Scientist: The target is a DUF4878 domain-containing protein from Mycolicibacterium: MLIGRSHWSALIAMAGVLVACGPSGSSEDSPEHAVQRHIAAAKAGDVSALRSGTCGALAAMMQPRSDVEVRQEFASLYQAGPDVLSVDPESPGVKRTVTGHYTNATDLEISFTVEDRDGWKICEIRRGNGIFGPLPGPFEP

The starting binder is an antibody Fv: VH: QVQLVQSGAEVKKPGASVKVSCKAFGYSFLGPYMHWVRQAPGQGLEWVGWININNGDTNYAQKFQGRVTMTRDTSISTAYMELSRLRSDDTAVYYCARSLLLSFPLEIWGQGTMVTVSS VL: DIQMTQSPSSVSASVGDRVTIACRASESINYVLNWYQQRPGKAPQLLIYAASYLESGVPSRFSGSGSGTDFTLTINSLQPEDFATYYCQQSKSDPRTFGGGTKLEIK

Where do they meet?

Colleague: All the structures and outcomes here are computed, and none is measured. Numbering is sequential along each chain; binder residues carry VH or VL, and unprefixed residues are the target's.

The site spans helices and strands. In CDR-H3, VH L100, L101 and F104 cover a hydrophobic patch formed by the target's L58, M61, F74, L77 and I125. VH L30 rests on the strand residues Y102 and L108, while VL meets the stretch from A57 to R65. Charged residues, including R65, E73 and R127, border the patch.

Scientist: With this as the reference, what does VH S103→Q in CDR-H3 do?

Colleague: The predicted effect is negative. Serine lies against M61 and R65 and hydrogen-bonds to the M61 backbone. Glutamine keeps only the R65 contact, the binder shifts, and VH L102 loses its backbone hydrogen bond to E73. The longer side chain probably cannot reproduce serine's close fit. Serine stays.

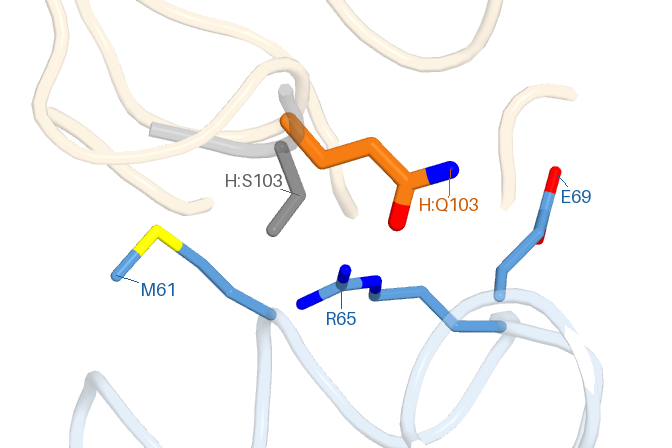
VH S103→Q beside M61, R65 and E69, with the old side chain gray, the new one orange and target residues blue. Here and below, any dashes link polar atoms that lie close in one sampled model; only those that persist from model to model count as bonds in the text.

Scientist: And VL Y31→K, in CDR-L1?

Colleague: Its predicted effect is positive, so this design becomes the reference. Tyrosine rests on A60, which lysine only grazes. The binder moves, bringing VL A50 against A57 but losing hydrogen bonds to R126 and R127. The contacts don't readily explain the gain.

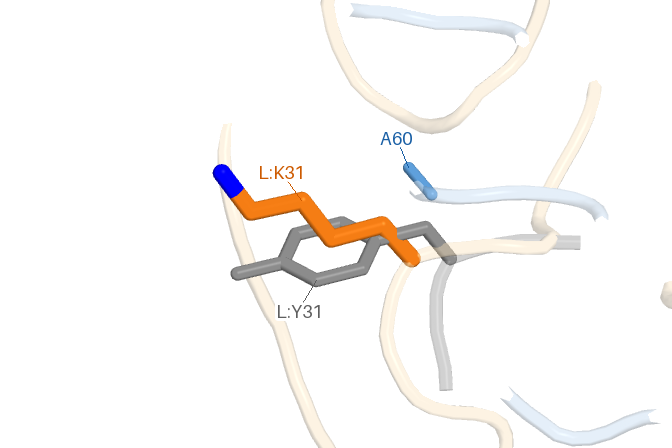
VL Y31→K beside A60.

Scientist: What about VH L102→W + VL Y49→N + VL R96→E?

Colleague: The predicted effect is strongly negative, and none is kept. In CDR-H3, tryptophan spreads across R65, V70, E73 and F74 but lacks leucine's backbone hydrogen bond to E73. The framework asparagine preserves tyrosine's bond to E124. In CDR-L3, glutamate removes a positive charge near R65 without finding a lasting partner. The binder shifts, and VH S103 loses its bond to M61. Tryptophan may crowd the site, though no replacement can be singled out.

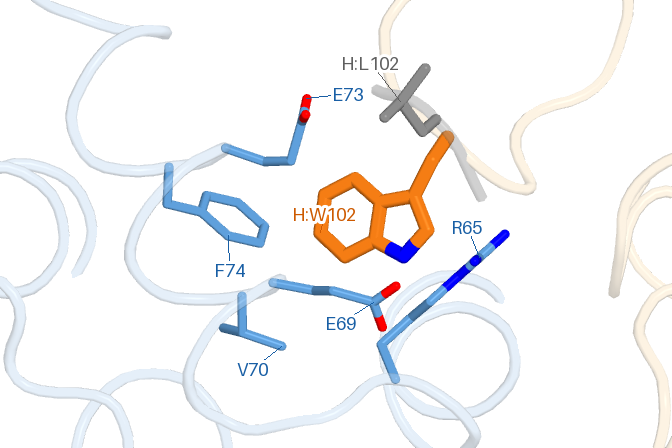
VH L102→W among R65, E69, V70, E73 and F74.

Scientist: How does VH S103→Y fare?

Colleague: It has a positive predicted effect and joins VL K31 in the reference. Tyrosine gives up serine's hydrogen bond but touches M62 as well as M61 and R65. Elsewhere, VH Y33 gains a hydrogen bond to E73, and the VH L30 backbone regains one to R127. A broad ring plausibly repays the lost bond through packing, as glutamine does not.

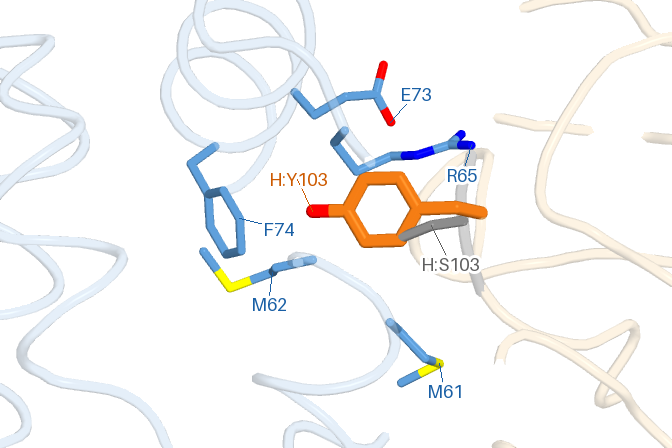
VH S103→Y among M61, M62, R65, E73 and F74.

Scientist: What happens with VL S91→R, in CDR-L3?

Colleague: The predicted effect is strongly negative, so serine remains. It only brushes R65, whereas arginine puts a second positive charge beside that residue. Repulsion and added bulk are likely causes; the binder also moves, breaking the bond between VH Y33 and E73.

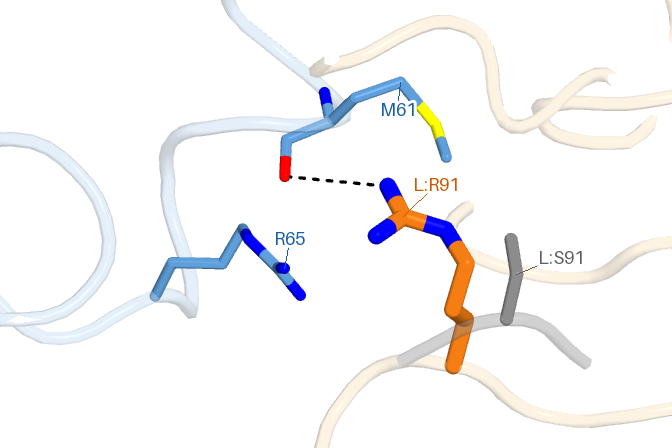
VL S91→R near M61 and R65.

Scientist: And VL V32→L, in CDR-L1?

Colleague: That is predicted to be neutral, and the reference stands. Leucine keeps valine's contact with P64 and also reaches M61. However, VH Y103 comes away from M61 and M62, and VL N30 loses its hydrogen bond to Q63, so gains and losses may cancel.

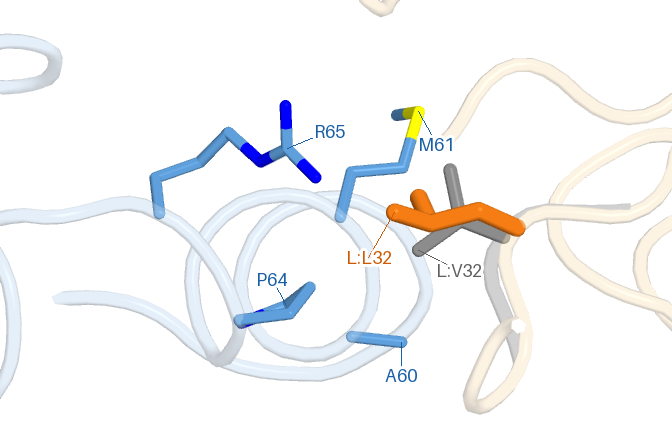
VL V32→L near A60, M61, P64 and R65.

Scientist: What does VH E107→D do in CDR-H3?

Colleague: The predicted effect is neutral, and glutamate stays. It forms a salt bridge with R127, while the shorter aspartate merely skims G130. The binder shifts and VL Q45 meets L135. The salt bridge seems dispensable, or its loss is offset.

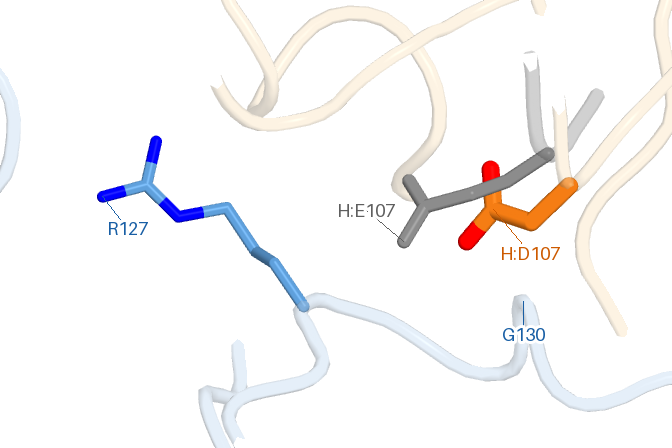
VH E107→D near R127 and G130.

Scientist: How about VL N30→T + VL A50→F + VL S93→E, one in each VL loop?

Colleague: Together they have a strongly negative predicted effect, and all are dropped. Threonine loses asparagine's hydrogen bond to Q63 and most of its contact with P64. Phenylalanine lies on A60 and M61, in place of alanine's contact with A57. Glutamate loses serine's faint touch on R65. In the shifted complex, VH L30 also loses I110 and its bond to R127. The ring might wedge the partners apart, but its role isn't isolated.

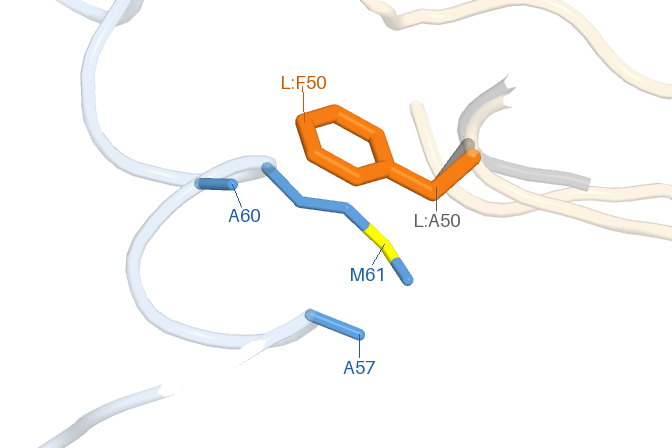
VL A50→F beside A57, A60 and M61.

Scientist: And VL K92→Q, in CDR-L3?

Colleague: The prediction is neutral, leaving lysine in place. Both residues hydrogen-bond to R65 through their backbone, which probably explains the tolerance. Glutamine adds contact with P64, while VL N30 loses its bond to Q63.

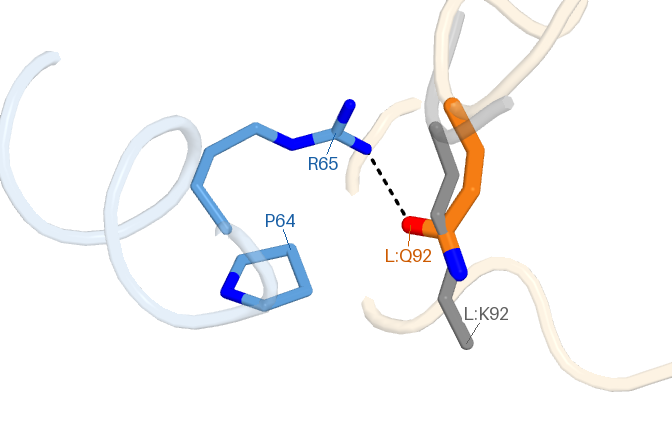
VL K92→Q beside P64 and R65.

Scientist: What comes of VH Y103→D?

Colleague: A strongly negative predicted effect, so tyrosine is retained. Aspartate forms a salt bridge with R65 but abandons M61 and M62, and the binder shifts. A charge pair apparently cannot replace the ring here, perhaps because shedding water from a carboxylate beside methionines is costly.

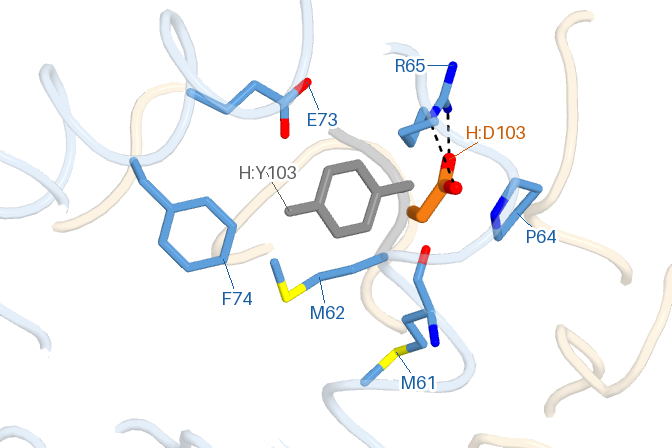
VH Y103→D among M61, M62, P64, R65, E73 and F74.

Scientist: What about VH F29→S + VH L106→F + VL V32→L?

Colleague: The predicted effect is positive, and all three enter the reference. In CDR-H1, serine largely gives up phenylalanine's contact with L108. VH position 106, in CDR-H3, has no stable target contact before or after. VL L32 again adds M61, as VH Y103 leaves both methionines. Since that leucine is neutral alone, one or both VH replacements probably contribute, perhaps by reshaping the loops. The binder does shift, but the contacts leave the cause open.

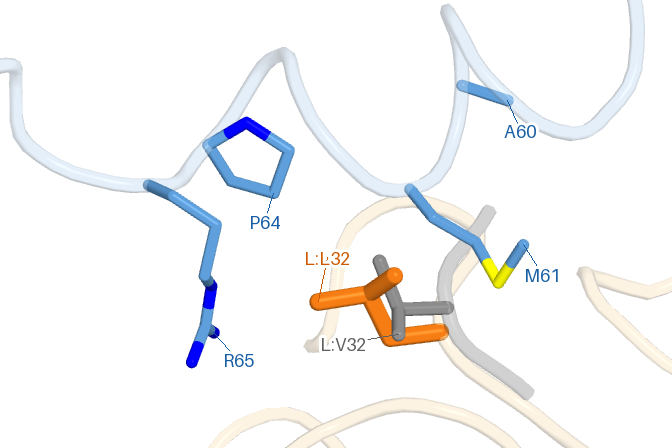
VL V32→L with A60, M61, P64 and R65.

Scientist: And VL Y53→F, in CDR-L2?

Colleague: Its predicted effect is neutral, and tyrosine stays. Either ring lies against G56 and A57, suggesting that the hydroxyl adds little.

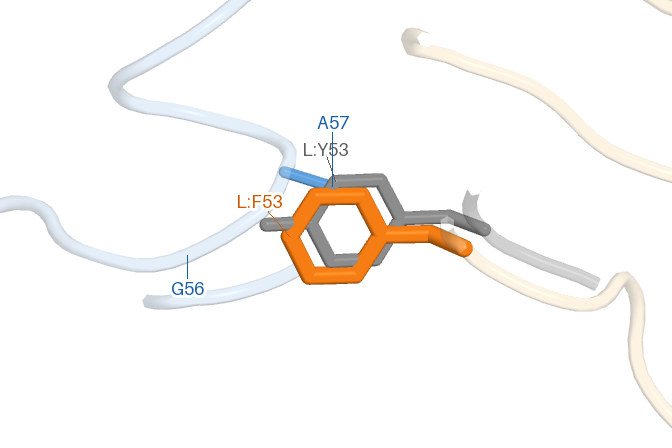
VL Y53→F beside G56 and A57.

Scientist: How does VL N30→D fare?

Colleague: It is also predicted to be neutral and isn't adopted. Asparagine already lacks its Q63 bond in this reference, and the similarly sized aspartate keeps the P64 contact. Across the site, VH Y27 trades R127 for the target's D107 and E109.

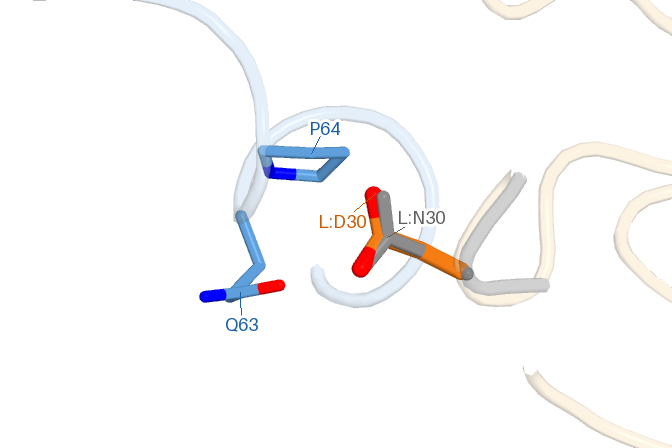
VL N30→D near Q63 and P64.

Scientist: What does VH F104→I do in CDR-H3?

Colleague: The predicted effect is strongly negative, so phenylalanine remains. Its ring touches both L58 and M61, while isoleucine reaches only M61. The binder shifts, and although VH Y103 regains the methionines, that doesn't compensate. This spot seems to need reach and shape as well as hydrophobicity.

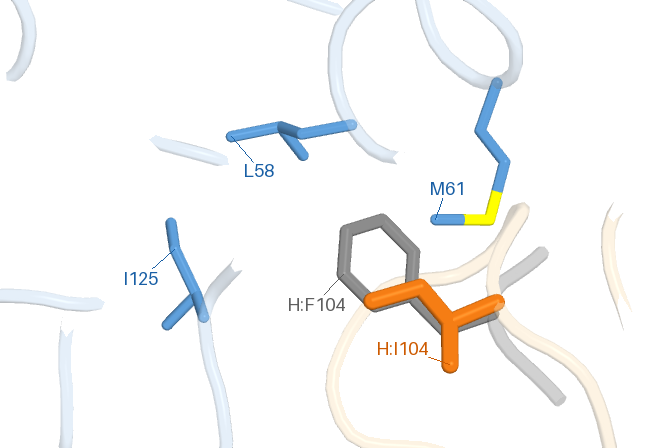
VH F104→I among L58, M61 and I125.

Scientist: And VH S29→F + VH Y103→S + VL L32→V, restoring three starting residues?

Colleague: The predicted effect is negative, and the reference holds. Phenylalanine recovers L108, and valine loses M61. Serine regains its M61 hydrogen bond and keeps R65, but lacks the E69 contact that tyrosine now makes. VH Y33 also loses its bond to E73. This fits the earlier preference for tyrosine, though the three effects can't be separated.

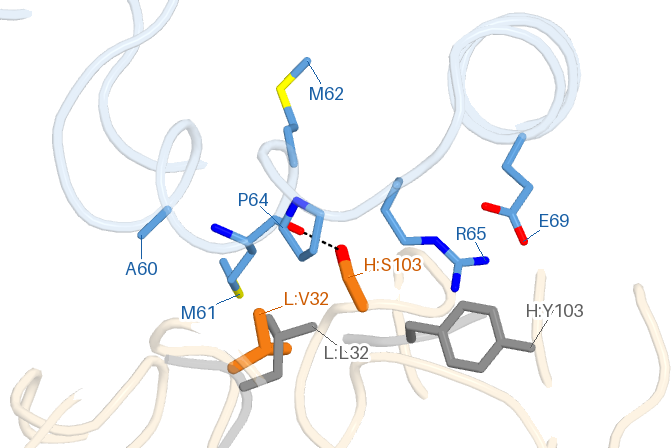
VH Y103→S + VL L32→V among A60, M61, M62, P64, R65 and E69.

Scientist: Which design is best overall?

Colleague: The one carrying VH F29→S + VH S103→Y + VH L106→F + VL Y31→K + VL V32→L. Against the start, the predicted effect is strongly positive, and the interface is modelled with confidence.

Its sequence is: VH: QVQLVQSGAEVKKPGASVKVSCKAFGYSSLGPYMHWVRQAPGQGLEWVGWININNGDTNYAQKFQGRVTMTRDTSISTAYMELSRLRSDDTAVYYCARSLLLYFPFEIWGQGTMVTVSS VL: DIQMTQSPSSVSASVGDRVTIACRASESINKLLNWYQQRPGKAPQLLIYAASYLESGVPSRFSGSGSGTDFTLTINSLQPEDFATYYCQQSKSDPRTFGGGTKLEIK

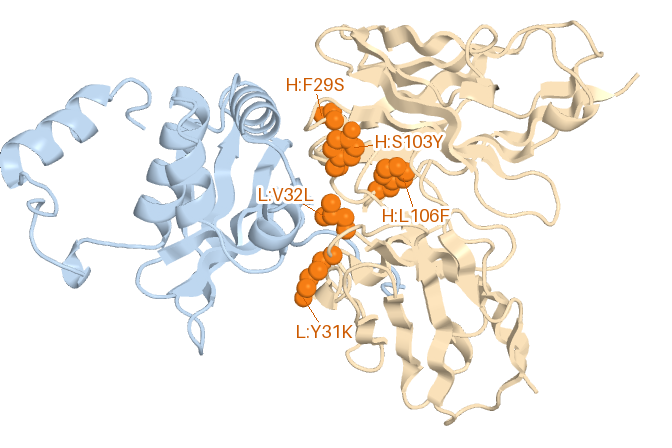
The whole final complex, with the target pale blue, the binder pale orange and side chains that differ from the start as orange spheres.

Scientist: So what does this target want from a binder?

Colleague: The predictions favor a hydrophobic CDR-H3: leucines at VH 100 and 101 over F74, L77 and I125, phenylalanine at VH 104 reaching L58 and M61, and tyrosine at VH 103 alongside R65. Around this core, VH L30 covers the strands, while VH Y33 and the VH L102 backbone hydrogen-bond to E73. Lysine is preferred to tyrosine at VL 31; VH S29 and VH F106 are supported only as a group with VL L32.

Modest replacements are tolerated at VH 107 and VL 30, 32, 53 and 92. The predictions disfavor arginine at VL 91 beside R65, glutamine or aspartate at VH 103, and isoleucine at VH 104. Larger rings at VH 102 and VL 50 are suspect, though only from combined replacements. Overall, they favor preserving the central aromatic packing over adding a salt bridge at its expense.